The binder covered a surface of a single-stranded DNA-binding protein from Bacillota that was built largely from β-strands and their connecting loops. Aliphatic and aromatic side chains lay there among numerous arginines, with backbone groups exposed for hydrogen bonding.

Target sequence: MEQNFNHVLLCGQVLTQPQPSHVNHGQSFSRFLLSVPRLSGQEDCLPVIVPQPLLELCPLSPGAAVTVTGQLRSFNNRSGQGPRLVVSVFAQTLQPGGEGPVNRIRLSGVLCKPPTLRCTPLGREICDIILAVNRRYGRADYLPLIAWGTVARQTSILAVGARLTVEGRIQSRTYTKNLETGPQERVAYEVSVMRPAELSEFVE

Starting binder, an 83-residue minibinder: NDEDEDEFGDDVTEEDKKKYKELRKKIKKMTLEEIKKFAEEEEKKAKEEDEGYYHFGAHPTKDGNLYVFIGKFLFDFPLKDFQ

Predicted starting complex, target first:
Amino acid sequence: MEQNFNHVLLCGQVLTQPQPSHVNHGQSFSRFLLSVPRLSGQEDCLPVIVPQPLLELCPLSPGAAVTVTGQLRSFNNRSGQGPRLVVSVFAQTLQPGGEGPVNRIRLSGVLCKPPTLRCTPLGREICDIILAVNRRYGRADYLPLIAWGTVARQTSILAVGARLTVEGRIQSRTYTKNLETGPQERVAYEVSVMRPAELSEFVE
Amino acid sequence: NDEDEDEFGDDVTEEDKKKYKELRKKIKKMTLEEIKKFAEEEEKKAKEEDEGYYHFGAHPTKDGNLYVFIGKFLFDFPLKDFQ
Repeated sequence: MEQNFNHVLLCGQVLTQPQPSHVNHGQSFSRFLLSVPRLSGQEDCLPVIVPQPLLELCPLSPGAAVTVTGQLRSFNNRSGQGPRLVVSVFAQTLQPGGEGPVNRIRLSGVLCKPPTLRCTPLGREICDIILAVNRRYGRADYLPLIAWGTVARQTSILAVGARLTVEGRIQSRTYTKNLETGPQERVAYEVSVMRPAELSEFVE
Repeated sequence: NDEDEDEFGDDVTEEDKKKYKELRKKIKKMTLEEIKKFAEEEEKKAKEEDEGYYHFGAHPTKDGNLYVFIGKFLFDFPLKDFQ
């Protein structure tokens, strides 16, 4: 039986100076944005949460190249401001430099909603997926995925409870949300599924 | 032993660990139909608290697993334990 896994590998440039984010049970965390260009030249600006001890061992400043490993995690934003589902990279390791750009994520988890197959205006097939990926003690991260083309068709037939193993990249997308206070620009993060290289199990 | 939990187990709170253990023990004593009803009851509570992105339900699979969603928790059991 295949285990849950969640593995992120990023190599890019620090976009913002790390700033204090929060404290969790006595451990301090900071947050920064990492810029990772696509082949097109478009940049994904990805949020990274990092434990303070890692920053002490690998100090970062804007423009610095860094290689990050970790997990993609989600939480419920109950503040009433911004999106309800928030995803961020949680750093496990930092190493200065690296041969970039690199943007890779491997996930194994369970579908928690029926997949939604649709076509873009240009006729490309995509499938929207929410994958539940457990941390220890059953704490689930609900991670949005977009599957393309053949992968979209393969995943569209899966039922809730099916296990999916994917490989892809983390993408950022800017959109406008119409609020009572006026339009607000927001960023969404999602896993773009390039190929399910280790699809040993689709369970229907 | 805390070192056995996870290299970065700092993201799972002690409250979450305790709740997970309590829920897992409770669910293991239920039948599948009781689990489905329990998940529906928990979903109603979550809607009252405006936590609409969480999932609730019990889903047996062909490969012999039972997946149980209770909000922030996903439980994985052998399906045979409930047959």

In the starting model, the binder's strands lay against the target's Val110, Cys112, Ala132 and Tyr142. A binder loop reached toward the target's Asn76, Arg78 and Leu85, and the second helix rested on Tyr137 and Gly138. All structures and binding effects described here were computed, and only experiments could confirm them. Each step made substitutions in the template, the best design up to that point, and was compared with it.

## Step 1: Positions 6 and 20

Asp6→Gly with Tyr20→His gave a poorer predicted binder, and the template was retained. Asp6, in the first helix, had only grazed the target's Arg136, and glycine made no lasting contact. His20 lay against the target's Tyr137 and Gly138, as tyrosine had, and added a hydrogen bond to the Tyr137 backbone. A smaller ring or a helix loosened by glycine may have outweighed that bond.

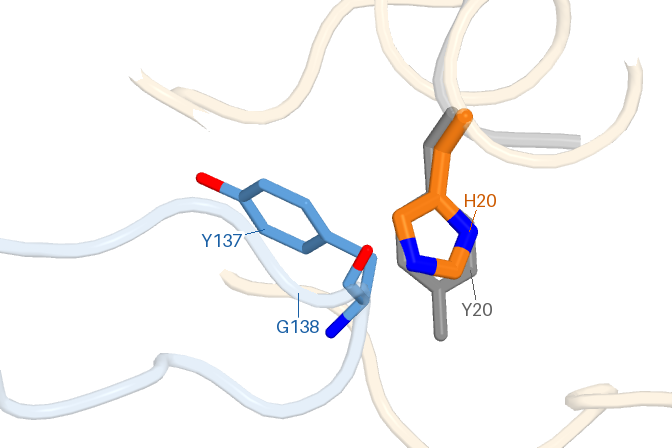
Tyr20→His beside target Tyr137 and Gly138, with the old side chain in gray, the new one in orange and target residues in blue. In every panel, a dashed line is a polar contact in that particular model; a bond that most other predictions lack is treated as absent in the text.

## Step 2: Positions 72 and 74

Lys72→Glu with Leu74→Val was expected to reduce affinity greatly, and both were dropped. Lys72, in a loop, had rested on the target's Arg139 and paired backbones with Ala140. Leu74, in the third strand, had contacted the target's Val110 and Asn134 while its backbone bonded to Asn134 and Gly138. The variant could not be placed reliably on the target. The charge reversal, the shorter branched side chain or both may have disturbed this backbone pairing.

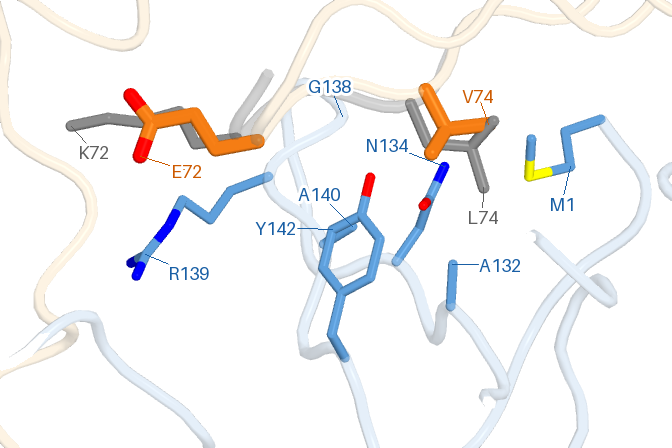
Lys72→Glu and Leu74→Val near target Asn134, Gly138, Arg139 and Ala140.

## Step 3: Position 55

His55→Phe, in the first strand, was expected to enhance affinity, and the variant became the template. Histidine had contacted the target's Cys112, Lys113 and Tyr142 and hydrogen-bonded to the Cys112 backbone. Phenylalanine gave up the bond, kept the packing and also reached the target's Ile130. A nonpolar ring probably suited this largely hydrophobic site better than an imidazole. Nearby, the binder's Tyr54 gained a hydrogen bond to the target's Asn76, while Glu51 lost its salt bridge to the target's Arg78.

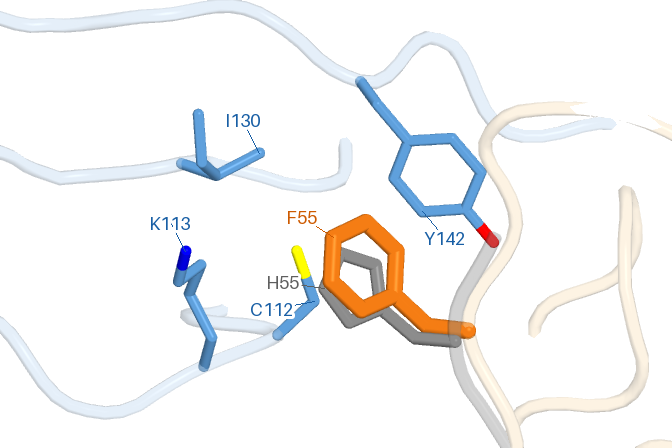
His55→Phe among target Cys112, Lys113, Ile130 and Tyr142.

## Step 4: Position 8

Phe8→Tyr left predicted binding essentially unchanged and was not kept. In the template, this loop residue had no persistent partner. Tyrosine settled against the target's Pro51 and Leu54, but the binder's Asp10 lost a backbone hydrogen bond to the target's Arg135, so gain and loss may have cancelled.

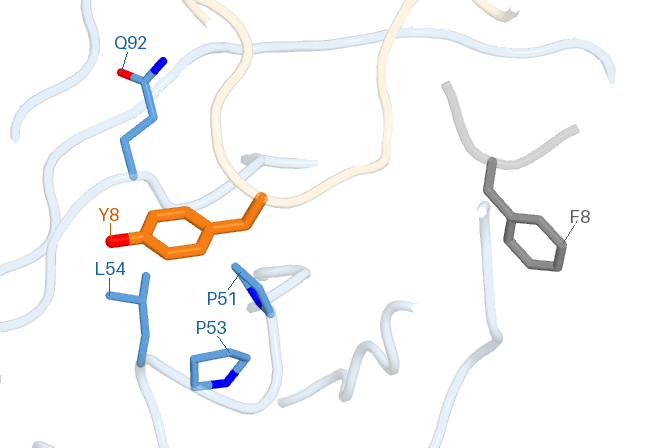
Phe8→Tyr near target Pro51, Leu54 and Gln92, with the old binder superimposed on the new pose.

## Step 5: Positions 1 and 2

Asn1→Leu with Asp2→Glu was expected neither to help nor to hurt, so the template stood. Neither position at the binder's amino terminus held a lasting contact before or after, which probably left the added hydrophobic surface with nothing to bury itself against.

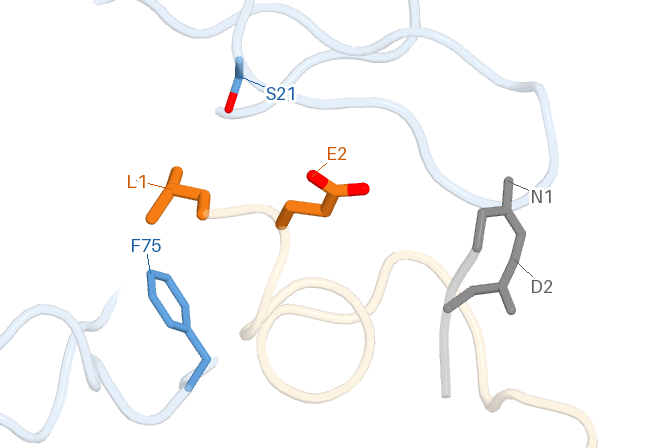
Asn1→Leu and Asp2→Glu with target Ser21 and Phe75, the old binder overlaid on the new pose.

## Step 6: Positions 51 and 53

Glu51→Pro with Tyr53→Phe produced a better predicted binder, and both were carried forward alongside Phe55. The backbone of Glu51 had bonded to the target's Asn76, whereas that of Pro51 bonded to Arg78. Phe53 preserved the tyrosine's backbone bond to Asn76 and its contact with Leu85, and extended to the target's Ile130 and Tyr142.

The surrounding binder loop changed partners too. Asp50 moved its salt bridge from the target's Arg84 to Arg78, and Tyr54 moved its hydrogen bond from Asn76 to Arg78. Farther off, the binder's Tyr67 met the target's Arg163. Proline may have stiffened the loop in a useful shape, and phenylalanine may have been easier to bury, but this step could not separate the two.

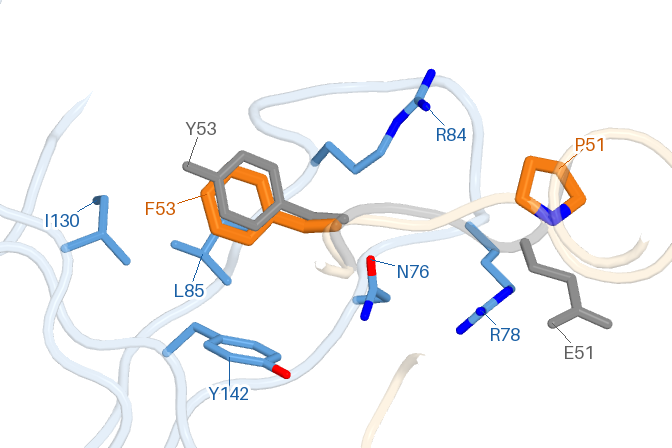
Glu51→Pro and Tyr53→Phe near target Asn76, Arg78, Leu85, Ile130 and Tyr142.

## Step 7: Positions 53 and 55

Phe53→Tyr with Phe55→His yielded a much poorer predicted binder and was discarded. Tyr53 made the same contacts as phenylalanine, but His55 fell short of the target's Ile130, and the binder's Pro51 lost its bond to the target's Arg78. Together with step 3, this suggested that the polar ring at position 55 was the main liability, although the two substitutions could have interacted.

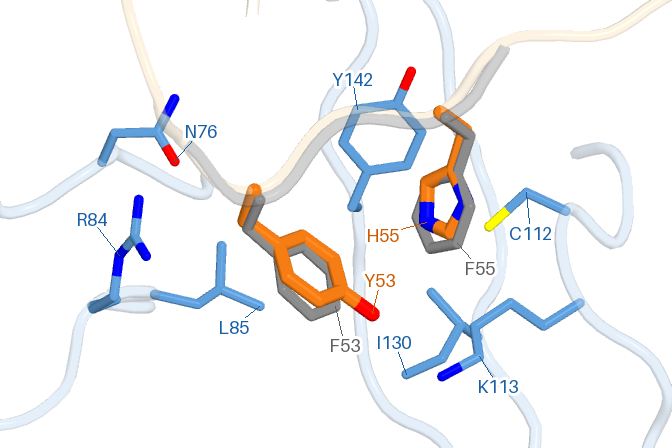
Phe53→Tyr and Phe55→His with target Leu85, Cys112, Ile130 and Tyr142.

## Step 8: Position 5

Glu5→Asp had no appreciable effect on predicted affinity and was set aside. Glutamate, in the first helix, had brushed the target's Arg136, and aspartate bonded to it through the backbone. The binder's Asp11 also gained a salt bridge to the target's Arg73, while Thr13 and Tyr67 let go of the target's His25 and Arg163. These peripheral exchanges apparently balanced.

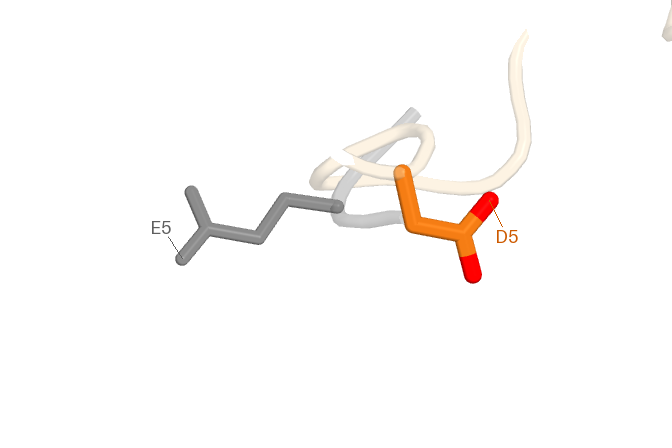
Glu5→Asp, with the old binder superimposed on the new pose and no target residue near enough to draw.

## Step 9: Position 12

With Val12→Ile, predicted binding stayed about level, and valine was retained. This loop residue had rested on the target's Tyr137 and Arg139. Isoleucine kept Arg139, lost Tyr137 and made a backbone hydrogen bond to His25, while the binder's Asp11 formed a salt bridge with Arg139. The extra carbon seemed to rearrange the loop's contacts without improving its fit.

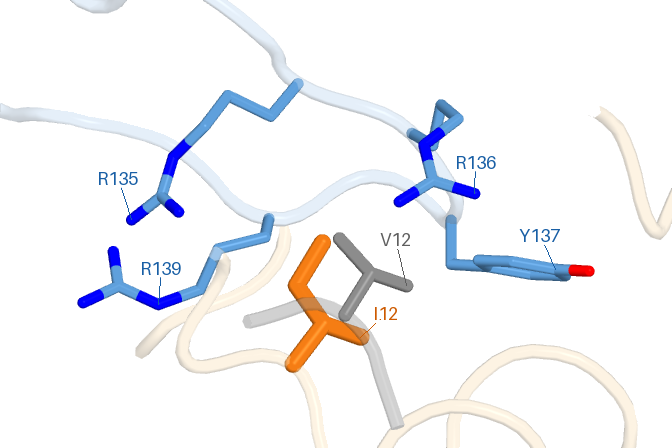
Val12→Ile beside target Tyr137 and Arg139.

## Step 10: Position 10

Asp10→Tyr gave a comparable predicted binder and did not replace the template. Aspartate had been only loosely associated with the target's Arg73 and Arg135. Tyrosine lay against the target's Phe90 instead, but an aromatic contact from this probably flexible loop appeared to be worth little.

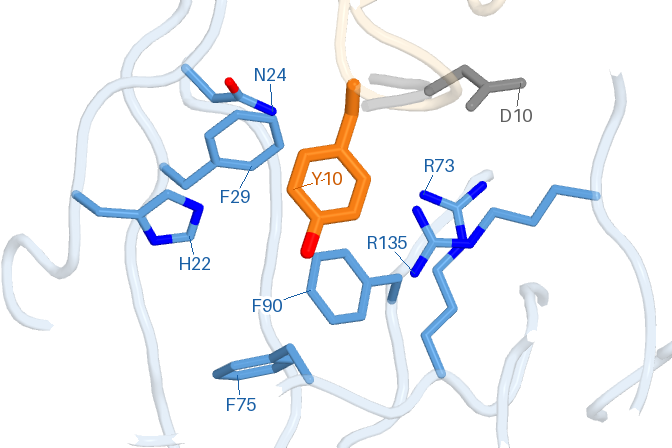
Asp10→Tyr near target Arg73, Phe90 and Arg135.

## Step 11: Positions 5 and 10

Glu5→Asp with Asp10→Glu was expected to leave affinity much as it was, and neither was kept. Asp5 now formed a salt bridge with the target's Arg136, while Glu10 only skimmed Asn24, Arg73 and Arg135. Exposed salt bridges compete with water, which may explain why the new one brought no benefit.

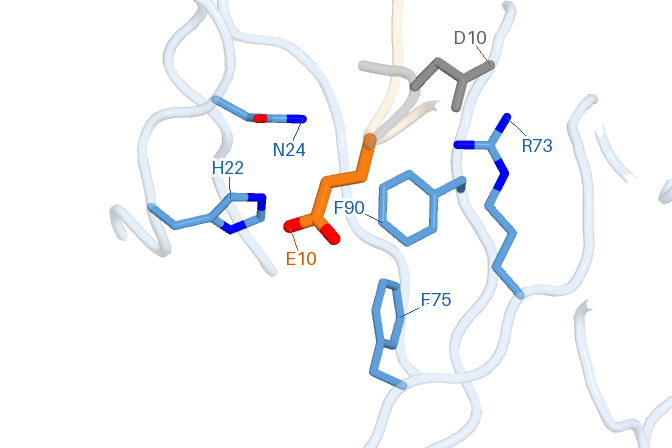
Asp10→Glu near target Asn24 and Arg73, with the old binder overlaid on the new pose.

## Step 12: Positions 53 and 54

Phe53→Trp with Tyr54→Trp was expected to hurt binding, and the template was unchanged. Trp53 still touched the target's Leu85 and Ile130 but exchanged Tyr142 for Arg84. Trp54 stayed on the target's Asn76 and reached Tyr142, yet lost the hydrogen bond that tyrosine had made to Arg78. The bond from the binder's Pro51 to Arg78 also disappeared, suggesting that the bulkier rings had displaced the loop.

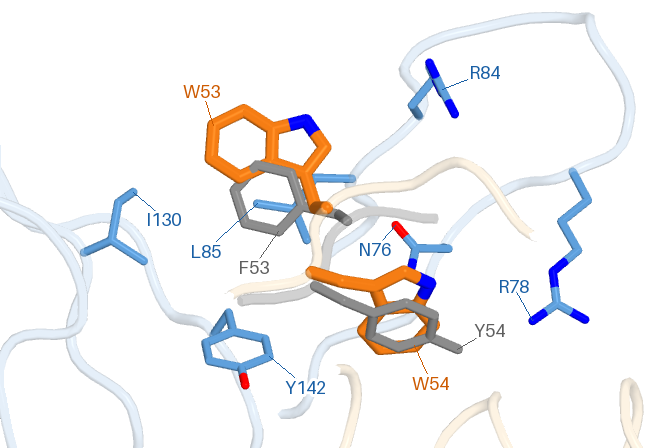
Phe53→Trp and Tyr54→Trp among target Asn76, Arg78, Arg84, Leu85, Ile130 and Tyr142.

## Step 13: Positions 6 and 52

Asp6→Glu with Gly52→Thr was expected to reduce affinity and was rejected. Glu6 lost the aspartate's faint contact with the target's Arg136. Gly52 had sat lightly beside the target's Asn76, Arg78 and Arg84. Threonine pressed against Asn76, and the binder's Pro51 and Tyr54 both lost their hydrogen bonds to Arg78. The loop may have needed glycine's small size or conformational freedom, though Thr52 was not tested alone.

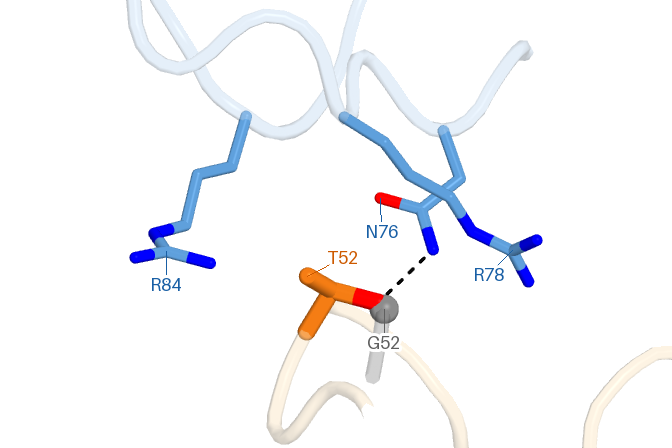
Gly52→Thr beside target Asn76, Arg78 and Arg84.

## Step 14: Position 2

Asp2→Glu by itself made no real difference to predicted binding and was not adopted. As in step 5, neither acidic side chain engaged the target. The binder's Tyr67 switched from packing against the target's Arg163 to hydrogen-bonding with it, without evident consequence.

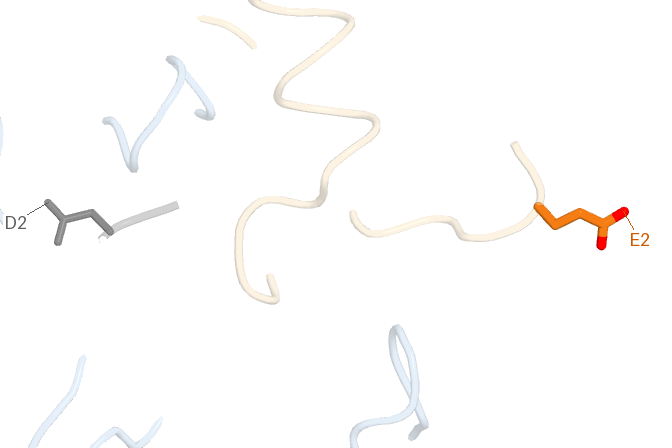
Asp2→Glu, with the old binder superimposed on the new pose and no target residue within drawing range.

## Step 15: Position 53

Phe53→Trp alone made a poorer predicted binder, so phenylalanine stayed. The indole again traded the target's Tyr142 for Arg84, and the binder's Pro51 again lost its bond to Arg78. Tryptophan at this position was therefore sufficient to hurt the prediction without the second substitution of step 12, probably because it was too broad to sit as phenylalanine did.

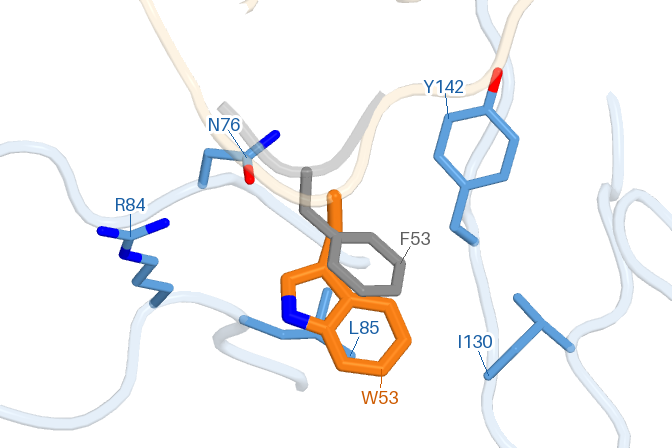
Phe53→Trp with target Arg84, Leu85, Ile130 and Tyr142.

## Step 16: Positions 10 and 53

Asp10→Tyr with Phe53→Tyr was predicted to bind about as well as the template, which remained in place. Tyr10 this time lay on the target's His25, and Tyr53 reproduced the phenylalanine's contacts with Asn76, Leu85, Ile130 and Tyr142. Since Tyr10 alone had been neutral, the hydroxyl at position 53 appeared to be tolerated. By inference, His55 was the likelier cause of the loss in step 7, and Pro51 of the gain in step 6.

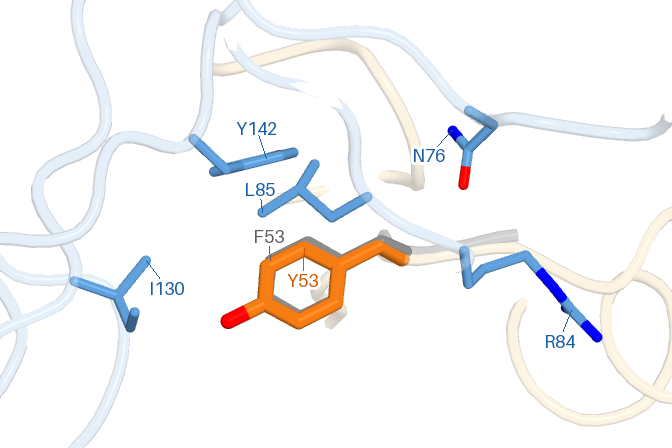
Phe53→Tyr beside target Asn76, Leu85, Ile130 and Tyr142.

## Step 17: Position 74

Leu74→Gln was expected to hurt, and leucine was kept. Glutamine maintained the contacts with the target's Val110 and Asn134 and the backbone bonds to Asn134 and Gly138, so lost partners at this position did not explain the result. More plausibly, a polar amide was costly to bury against Val110, where leucine had offered pure hydrocarbon.

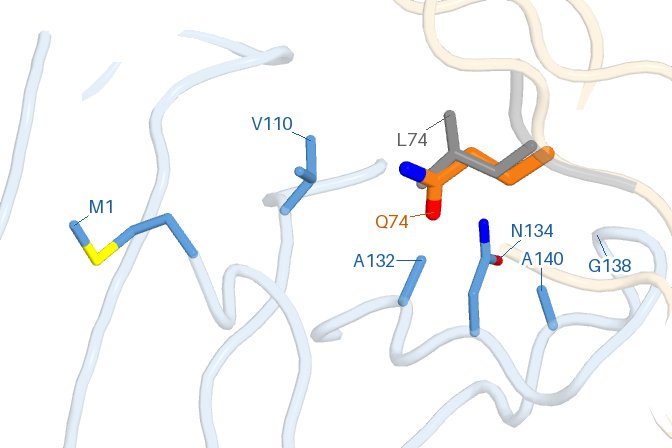
Leu74→Gln near target Val110, Asn134 and Gly138.

## Step 18: Positions 55 and 69

Phe55→Trp with Phe69→Leu was expected to reduce affinity sharply, and neither was retained. Trp55 kept the phenylalanine's partners and added a hydrogen bond to the target's Cys112 backbone. Phe69, in the second strand, had spanned the target's Val110, Cys112, Ala132 and Tyr142, but leucine touched only Cys112. The binder's Phe53 also lost Tyr142, and Pro51 its bond to Arg78. A gap left by leucine, crowding by tryptophan or both could have been responsible.

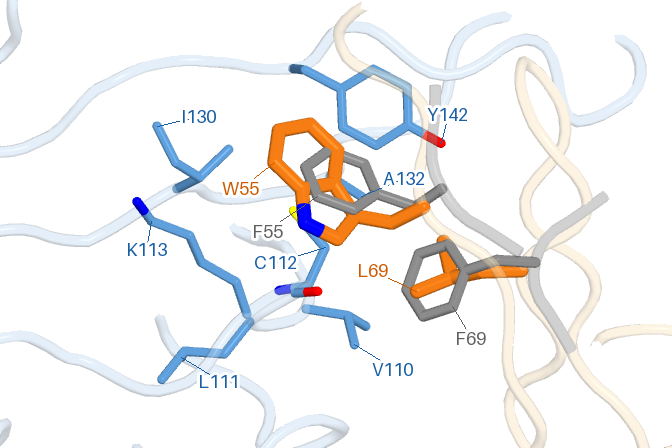
Phe55→Trp and Phe69→Leu among target Val110, Cys112, Ala132, Ile130 and Tyr142.

## The resulting design

The best design overall was that of step 6, carrying Glu51→Pro, Tyr53→Phe and His55→Phe. It was a better predicted binder than the starting design, and its interface was modelled with confidence.

Final sequence: NDEDEDEFGDDVTEEDKKKYKELRKKIKKMTLEEIKKFAEEEEKKAKEEDPGFYFFGAHPTKDGNLYVFIGKFLFDFPLKDFQ

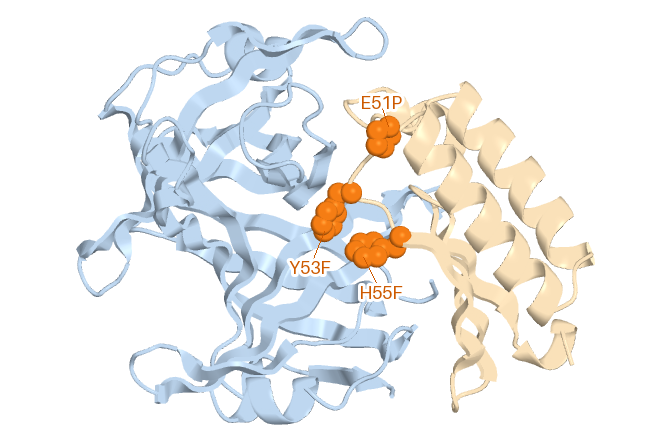
The whole final complex, with the target in pale blue, the binder in pale orange and the side chains that differ from the start as orange spheres.

## What the target favored

The predictions favored nonpolar side chains of well-matched size over the target's Val110, Cys112, Ile130 and Tyr142. On the binder, this meant phenylalanine rather than histidine at 55, phenylalanine or tyrosine at 53, and leucine at 74, in a segment whose backbone paired with the target's Gly138 and Ala140. Phe69 covered much of this patch and, like Lys72 and Tyr20, seemed worth preserving, although each was changed only in a pair.

The predictions also favored a binder loop of Asp50, Pro51, Gly52, Phe53 and Tyr54 that engaged the target's Asn76 and Arg78. Every variant that lost the bond from Pro51 to Arg78 was a poorer predicted binder. They disfavored tryptophan at 53, glutamine at 74 and histidine at 55 and, less certainly, threonine at 52. New salt bridges and aromatic contacts near the binder's amino terminus brought no predicted gain.